# A nanobody against Replication factor A protein 3

A leucine on a beta strand, followed by two small alanines, marks this site on Replication factor A protein 3 from Cafeteria roenbergensis. The binder is a nanobody, numbered sequentially along its chain. All structures and binding outcomes here are computed, and none is measured.

Target sequence: MAASGASSGDAAMPAVPRVNGAMLAGHQGKLVTLVGKITSVSGSTLTLEASDSESVTVHLLSDSALASGERPTDFVEIIGMVAEDGSVREQLAAFLPTGGTPFDLATYNEVVCLAADKFAPLFRD

Starting nanobody: EVQLVESGGGLVQTGDSLRLSCAASGSFSSFDAMAWFRQAPGKQRELVARVKADGTTYYADFAKVRFTISRDTAKQTVYLQMSSLRPEDTAVYYCAVATGYALYWGQGTQVTVSS

In silico complex, binder last:
């Protein structure tokens, strides 16, 4: 899990911000961290259900483990570059450990939205 | 849980070479991929190079000729050999690792190339 970039003395946005699908249009040409559920794989592309339920097209690396028919889970974390058409080009990825239960995308999305509102360092207990 | 420590940065002159190291520590069985990213002041972070567990490498266009990524699996270390350095290579260089379960970032090492 990439927790870097959050610091109390820094008001700047994280260098590789965690985003949902709706935020992609605001990050064209930038590197982001995207979490979601794989819904389909077709050739070198993958459709991801982002944490806000938006459908995102991901262009995979030619040797991407995400394209495998035998994945340990459908939940993934992707560092990728946002293209002008709103798709994401994979740079680095990992499968999220789920322990047999689905990853809670809705709760994750609430965290993403709080970070975007710049209240992330003051999360309520 | 993995901790990444980058080293080897510093102030160098145009044309110099420099080797960055990223040492991984913690409890893990193997890495799926290890990568270097960089971030220049006022710019966004960008991929420099990536190496997978099977040795497959990828380089950004700016790095293809001048930079070489390699790994030492016995030491759990990834290297970035940089040659013919230019002022535009000035940046903080970050190590990143995919373990199959998570993505980890190092804290970065500064490279400054003067003319």
């Amino acid at each position: 899990m990439a927790a870097s970039g959050a610091s109390s003395g820094d008001a700047a946005m994280p260098a590789v911000p965690r985003v949902n699908g709706a935020m992609l249009a605001g990050h064209q040409g930038k590197l982001v961290t995207l979490v979601g559920k794989i819904t389909s794989v077709s050739g070198s592309t993958l459709t991801l259900e982002a944490s806000d339920s938006e459908s995102v097209t991901v262009h995979l690396l030619s040797d991407s483990a995400l394209a495998s028919g035998e994945r340990p889970t459908d939940f993934v974390e992707i560092i990728g570059m946002v293209a002008e058409d709103g798709s994401v080009r994979e740079q680095l990825a990992a499968f999220l450990p789920t322990g047999g239960t689905p990853f809670d995308l809705a709760t994750y999305n609430e965290v993403v939205c709080l970070a975007a509102d710049k209240f992330a360092p003051l999360f309520r207990d | 849980e993995v901790q990444l420590v980058e080293s080897g940065g510093g102030l160098v002159q145009t044309g110099d070479s420099l080797r960055l190291s990223c040492a991984a520590s913690g409890s893990f069985s193997s890495f799926d991929a290890m990568a270097w990213f960089r971030q220049a002041p006022g710019k966004q972070r960008e991929l420099v190079a990536r190496v997978k567990a099977d040795g497959t490498t990828y380089y950004a266009d700016f790095a293809k000729v001048r930079f070489t990524i390699s790994r030492d699996t016995a030491k759990q270390t990834v290297y970035l050999q940089m040659s013919s350095l230019r002022p535009e290579d000035t940046a903080v260089y970050y190590c990143a690792v995919a373990t199959g379960y998570a993505l980890y970032w190092g804290q970065g090492t500064q490279v400054t190339v003067s003319s």

That leucine is the target's Leu92. Each step mutates the parent sequence, meaning the best design so far, and is compared with it.

## CDR2 and CDR1

Step 1. Should we worry that Tyr58 to Leu might wreck binding?

Result: No, binding is predicted to improve. In CDR2, Tyr58 has no lasting contact with the target, whereas leucine rests against the target's loop residue Leu61. Pairing these nonpolar side chains probably shields both from water. Leu58 joins the parent sequence.

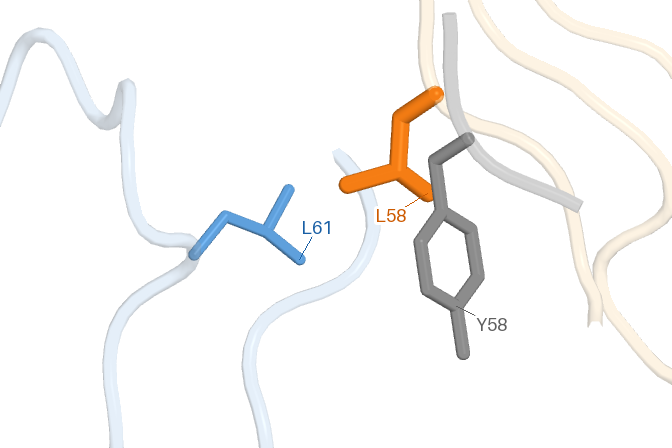
Tyr58 to Leu beside the target's Leu61, with the old side chain gray, the new one orange and target residues blue. Dashes in these pictures mark polar contacts in a single prediction; a bond that most other predictions lack is treated as absent in the text.

Step 2. Suppose Arg50 to Leu and Leu58 to Gln are made together. Is that an upgrade?

Result: No, it is a large predicted downgrade. In the parent, CDR2's Arg50 forms a salt bridge with the target's Asp63 and lies against its Leu92, while Leu58 meets its Leu61. The variant cannot be placed reliably on the target. Losing a charge pair and making a nonpolar contact polar could each hurt, and this step cannot separate them.

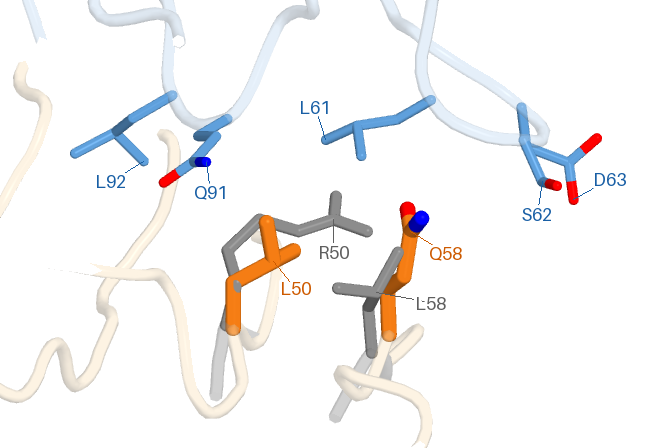
Arg50 to Leu and Leu58 to Gln, with the target's Leu61, Asp63, Gln91 and Leu92.

Step 3. True or false: with Ala33 to Val and Leu58 to Tyr, the nanobody binds less tightly than its parent.

Result: True, according to the prediction. Val33 in CDR1 presses on the target's Leu92, which alanine only grazes, but Tyr58 gives up the target's Leu61. The nanobody shifts: its Gly100 gains a backbone hydrogen bond with the target's Phe95, while its Leu47 and Arg50 leave the target's Gln91 and Leu92, respectively. Undoing step 1 may explain the decline, so valine's own effect is unclear.

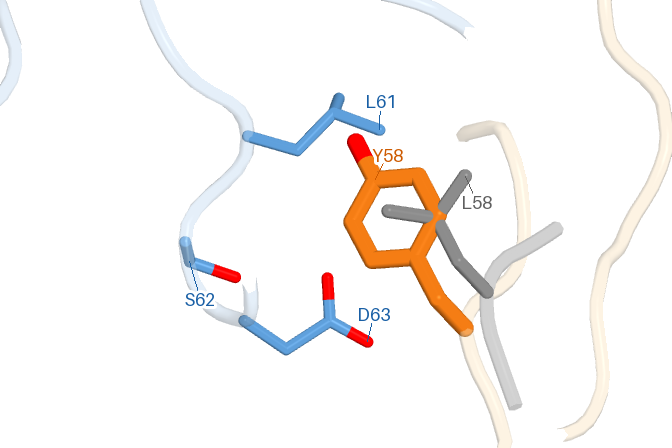
Leu58 to Tyr, with the target's Leu61, Ser62 and Asp63.

## Around the target's Leu92

Step 4. True or false: Ala98 to Arg makes the nanobody a weaker binder.

Result: True, it is predicted to be far weaker. Ala98 in CDR3 sits against the target's Leu92, and with arginine no trustworthy binding arrangement emerges. A long, charged side chain probably fits poorly against this nonpolar surface.

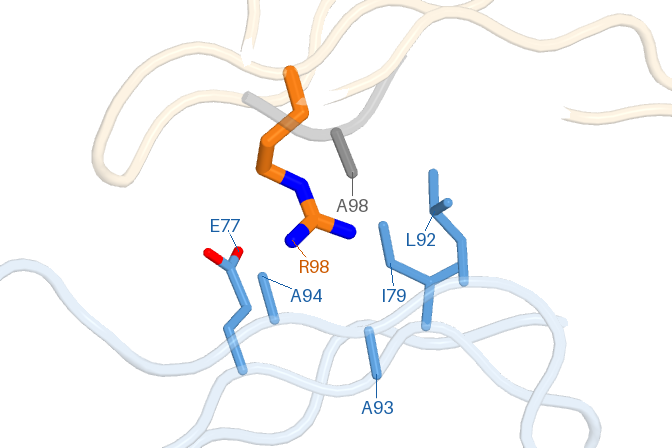
Ala98 to Arg, with the target's Glu77, Ile79, Leu92, Ala93 and Ala94.

Step 5. Is there reason to fear that Ala33 to Leu will spoil binding?

Result: Yes, predicted binding falls sharply. Ala33 only brushes the target's Leu92, and the leucine variant has no dependable placement. Leucine's chemistry suits a nonpolar neighbor, so lack of room is the likelier problem.

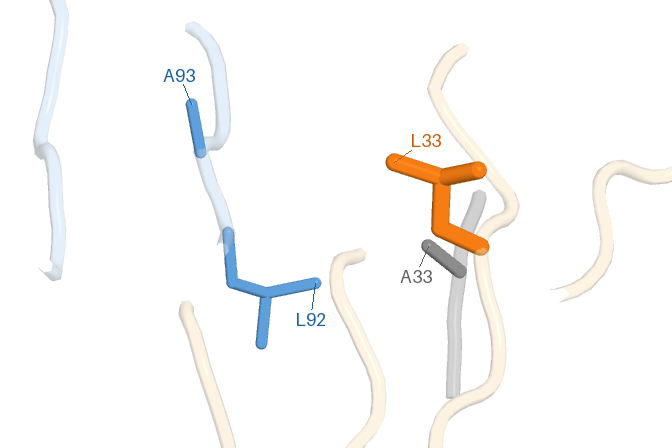
Ala33 to Leu, with the target's Leu92 and Ala93.

## CDR3 and the edge of CDR2

Step 6. Would swapping Tyr101 to Gly be an upgrade?

Result: No, the prediction is more of a wash. Tyr101 in CDR3 leans on the target's Pro97, whereas glycine makes a backbone-to-backbone hydrogen bond with the target's Phe95. One interaction may offset the other. The parent keeps Tyr101.

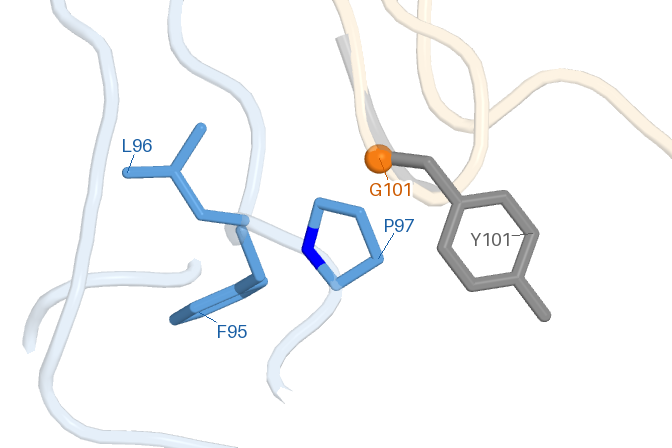
Tyr101 to Gly, with the target's Phe95, Leu96 and Pro97.

Step 7. True or false: the variant with Ala98 to Val and Leu103 to Ile binds less tightly than its parent.

Result: False, it is predicted to bind more tightly. Val98 keeps the target's Leu92 and also reaches its Ala94. Ile103, also in CDR3, covers the same target residues as leucine: Glu77, Ile79, Leu92, Ala93 and Ala94. The nanobody's framework residue Phe37 now meets the target's Leu92 too. The pair may fit these strands more snugly, though this step credits neither mutation alone. Both are carried forward.

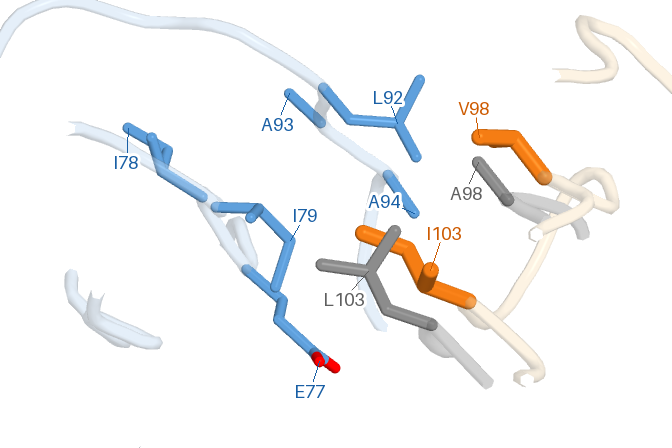
Ala98 to Val and Leu103 to Ile, with the target's Glu77, Ile79, Leu92, Ala93 and Ala94.

Step 8. True or false: Gly55 to Thr weakens binding.

Result: False, predicted binding hardly moves. Neither residue at this CDR2 position holds a contact with the target, which probably explains the tolerance. The nanobody's Ile103 slips off the target's Glu77 without evident cost. Gly55 stays.

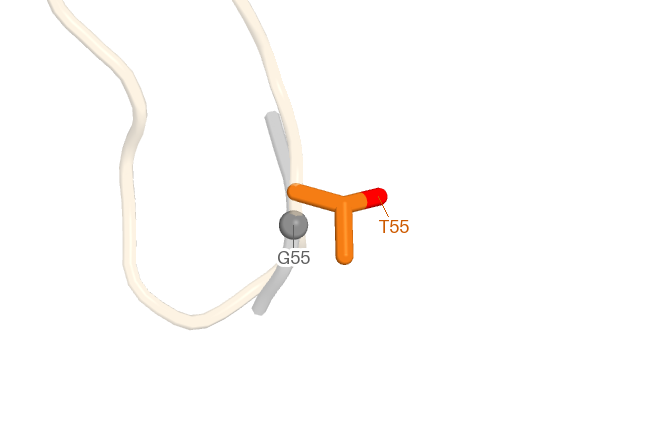
Gly55 to Thr, with no target residue near enough to be drawn.

## Position 103 and the target's strands

Step 9. Should we be concerned that Ile103 to Met might damage binding?

Result: Yes, binding is predicted to worsen greatly. Methionine touches the same target residues as isoleucine, so the contacts do not explain the loss. Its flexible chain may fit less firmly than one branched close to the backbone.

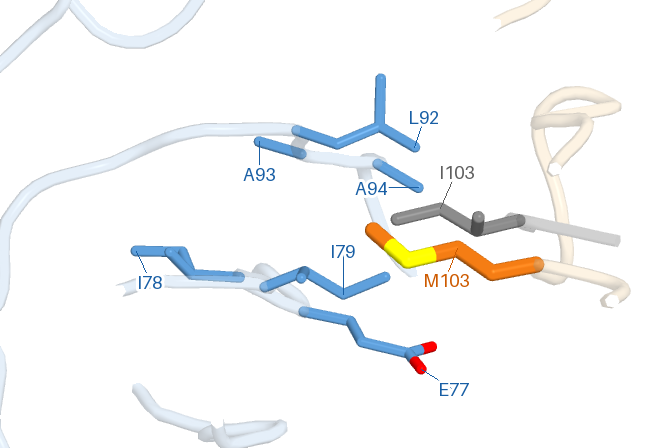
Ile103 to Met, with the target's Glu77, Ile79, Leu92, Ala93 and Ala94.

Step 10. Suppose we return Ile103 to Leu. Is that an upgrade?

Result: No, it is a steep predicted downgrade. Leucine keeps the target's Ile79 and Leu92 but loses its Glu77, Ala93 and Ala94. The two side chains are isomers, which points to shape as the cause. This also isolates part of step 7: with Val98 present, Ile103 matters greatly.

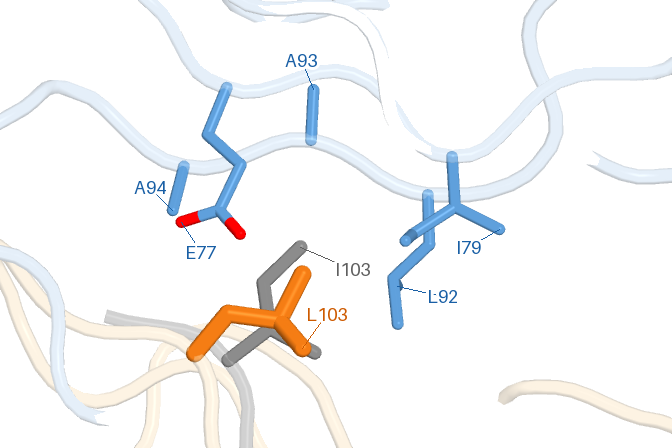
Ile103 to Leu, with the target's Glu77, Ile79, Leu92, Ala93 and Ala94.

## Side chains facing the target's Leu92

Step 11. True or false: the Arg50 to Leu variant binds less tightly than its parent.

Result: True, and by a wide predicted margin. No reliable complex is found. Leucine could in principle cover the target's Leu92, but it cannot replace arginine's salt bridge with the target's Asp63. This mutation alone could therefore account for step 2, leaving the effect of Gln58 unknown.

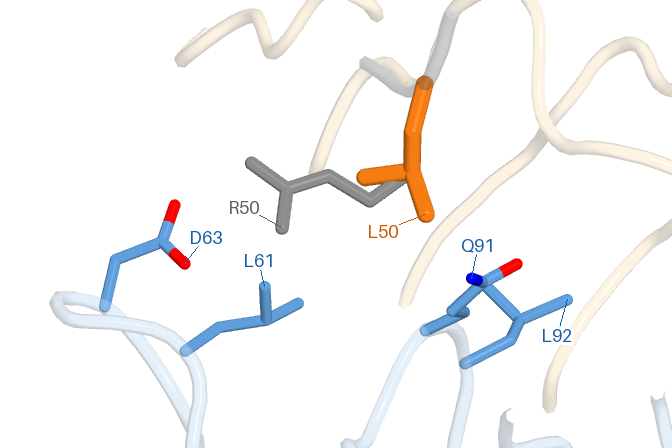
Arg50 to Leu laid onto the parent's pose, with the target's Leu61, Asp63, Gln91 and Leu92.

Step 12. True or false: Ala33 to His makes the nanobody a weaker binder.

Result: True, much weaker in the prediction. Like alanine, histidine merely skims the target's Leu92, so contacts offer no explanation. All three larger residues tried here appear in poorer designs, which suggests limited space, although valine was not tested alone.

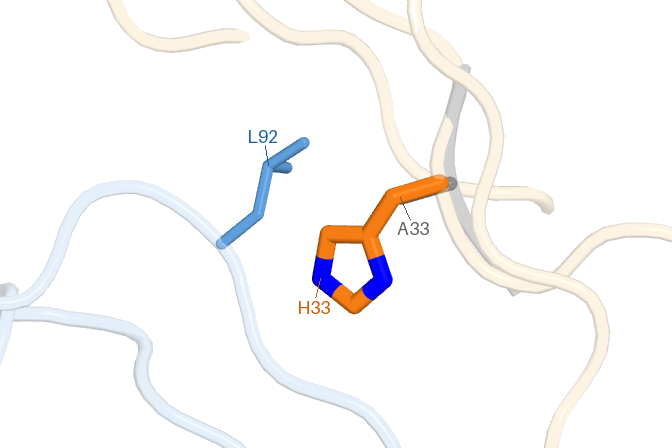
Ala33 to His, with the target's Leu92.

Step 13. Might Arg50 to Trp together with Ile103 to Lys wreck binding?

Result: Yes, a severe loss is predicted, and the variant's position on the target is uncertain. Tryptophan cannot form a salt bridge with the target's Asp63, and lysine brings charge to where isoleucine covers the target's Ile79 and Leu92. Either change could be responsible.

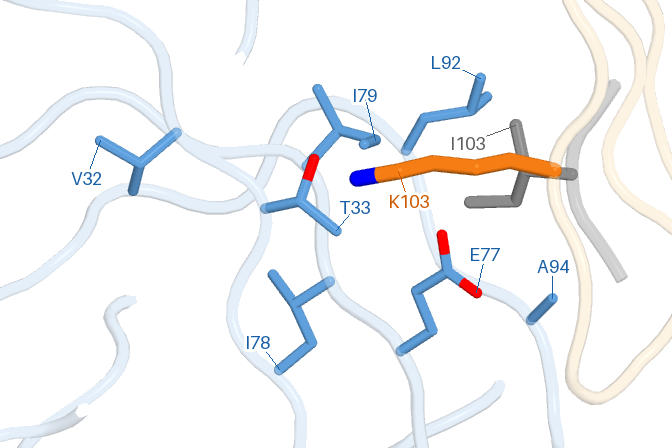
Ile103 to Lys laid onto the parent's pose, with target residues including Glu77, Ile79, Leu92 and Ala94.

## Nonpolar contacts in CDR3 and CDR2

Step 14. Would Ile103 to Phe be an upgrade?

Result: No, the model gives a large downgrade. Phenylalanine retains all of isoleucine's partners, and the nanobody's Tyr101 even gains the target's Leu96. The contacts do not account for the drop, but the results with methionine and leucine likewise suggest that this spot needs a particular shape.

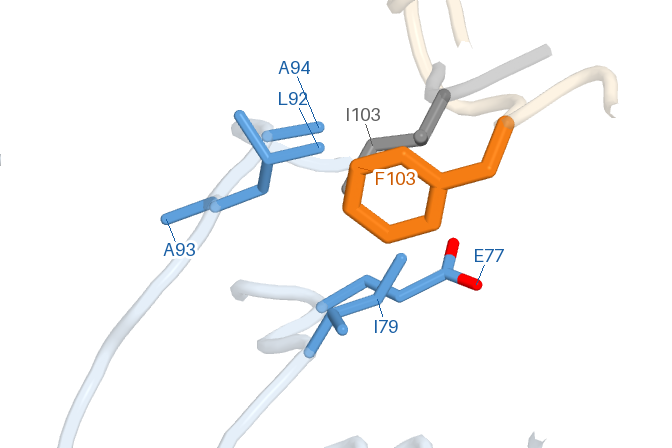
Ile103 to Phe, with the target's Glu77, Ile79, Leu92, Ala93 and Ala94.

Step 15. True or false: the Leu58 to Ile variant binds less tightly than its parent.

Result: True, predicted binding declines. Both residues touch the target's Leu61, so any difference is finer than the contacts show. Leucine branches farther from the backbone and may meet that loop better, the reverse of the preference at nanobody position 103.

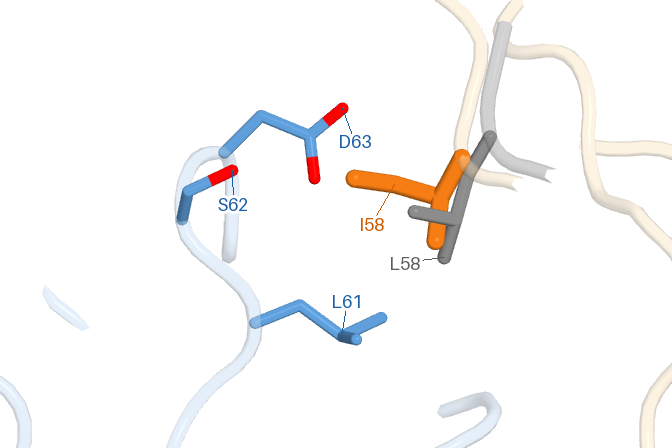
Leu58 to Ile, with the target's Leu61, Ser62 and Asp63.

## The CDR3 backbone near the target's Glu77

Step 16. True or false: Ala102 to Gly makes the nanobody a weaker binder.

Result: False, it is predicted to be a stronger one. Ala102 lightly touches the target's Ala94 and Phe95, and glycine adds faint contact with its Glu77 and Leu96. Next door, the backbone of Ile103 gains a hydrogen bond to the target's Glu77. Removing the methyl group probably lets CDR3 settle into place for that bond. Gly102 enters the parent sequence.

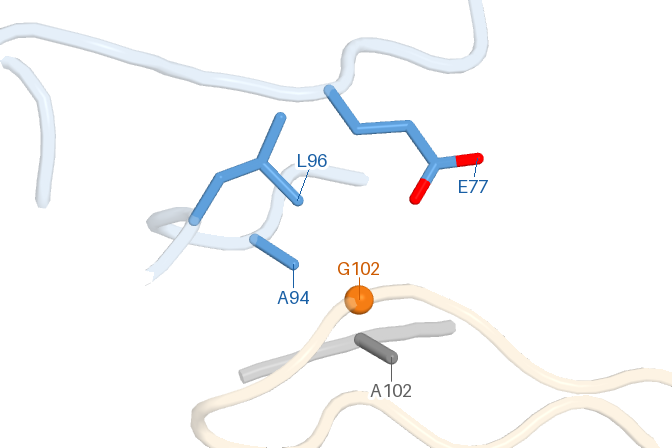
Ala102 to Gly, with the target's Glu77, Ala94 and Leu96.

Step 17. Should we worry about what Gly102 to Tyr does to binding?

Result: Yes, it is expected to be much worse. Tyrosine trades glycine's light contacts for one with the target's Pro97, and the nanobody's Ile103 loses its backbone bond to the target's Glu77. The ring may hold the loop away from its partner.

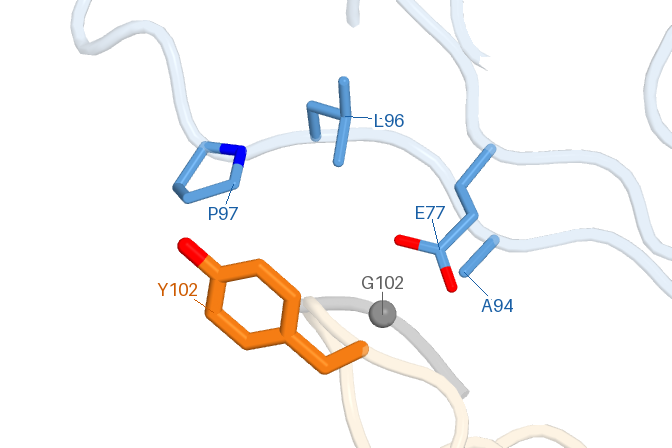
Gly102 to Tyr, with the target's Glu77, Ala94, Leu96 and Pro97.

Step 18. Suppose Ala96 to Gly is combined with Gly102 to Arg. Is that an upgrade?

Result: No, it is a major predicted downgrade. At CDR3 position 96, glycine loses alanine's slight touch on the target's Leu92. Arg102 only grazes the target's Ala94, and the backbone bond from Ile103 to the target's Glu77 disappears again. This fits a need for glycine at 102, though the two mutations are not separated.

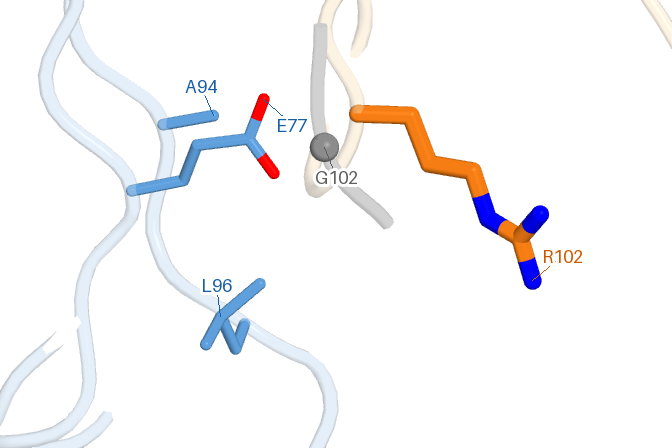
Gly102 to Arg, with the target's Glu77, Ala94 and Leu96.

## The whole interface

The best design comes from step 16 and carries Tyr58 to Leu, Ala98 to Val, Ala102 to Gly and Leu103 to Ile. It is predicted to bind far better than the starting nanobody, with a confidently modelled interface.

Final nanobody: EVQLVESGGGLVQTGDSLRLSCAASGSFSSFDAMAWFRQAPGKQRELVARVKADGTTLYADFAKVRFTISRDTAKQTVYLQMSSLRPEDTAVYYCAVVTGYGIYWGQGTQVTVSS

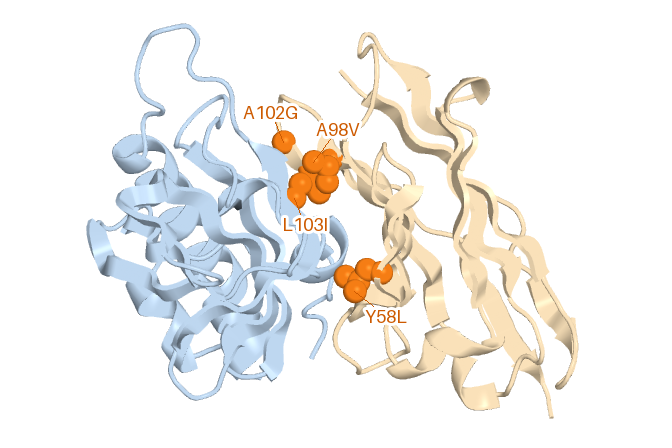
The final complex, with the target pale blue, the nanobody pale orange and side chains that differ from the start as orange spheres.

The predictions favor closely fitted nonpolar side chains over the target's Ile79, Leu92, Ala93 and Ala94. The nanobody's Ile103 is central, beside Val98, whose separate benefit is unproven. Framework residues Phe37 and Trp105, never varied here, also cover the target's Ile79. At position 102 the predictions favor glycine, which appears to let the neighboring backbone bond to the target's Glu77.

In CDR2 they favor Leu58 against the target's Leu61 and a positive Arg50 paired with its Asp63, which the nanobody's Lys52 also engages. Nanobody positions 55 and 101 tolerate the single swaps tried. The predictions argue against bulk at 33 or 102, arginine at 98, the loss of Arg50, and replacing Ile103, even with another nonpolar residue.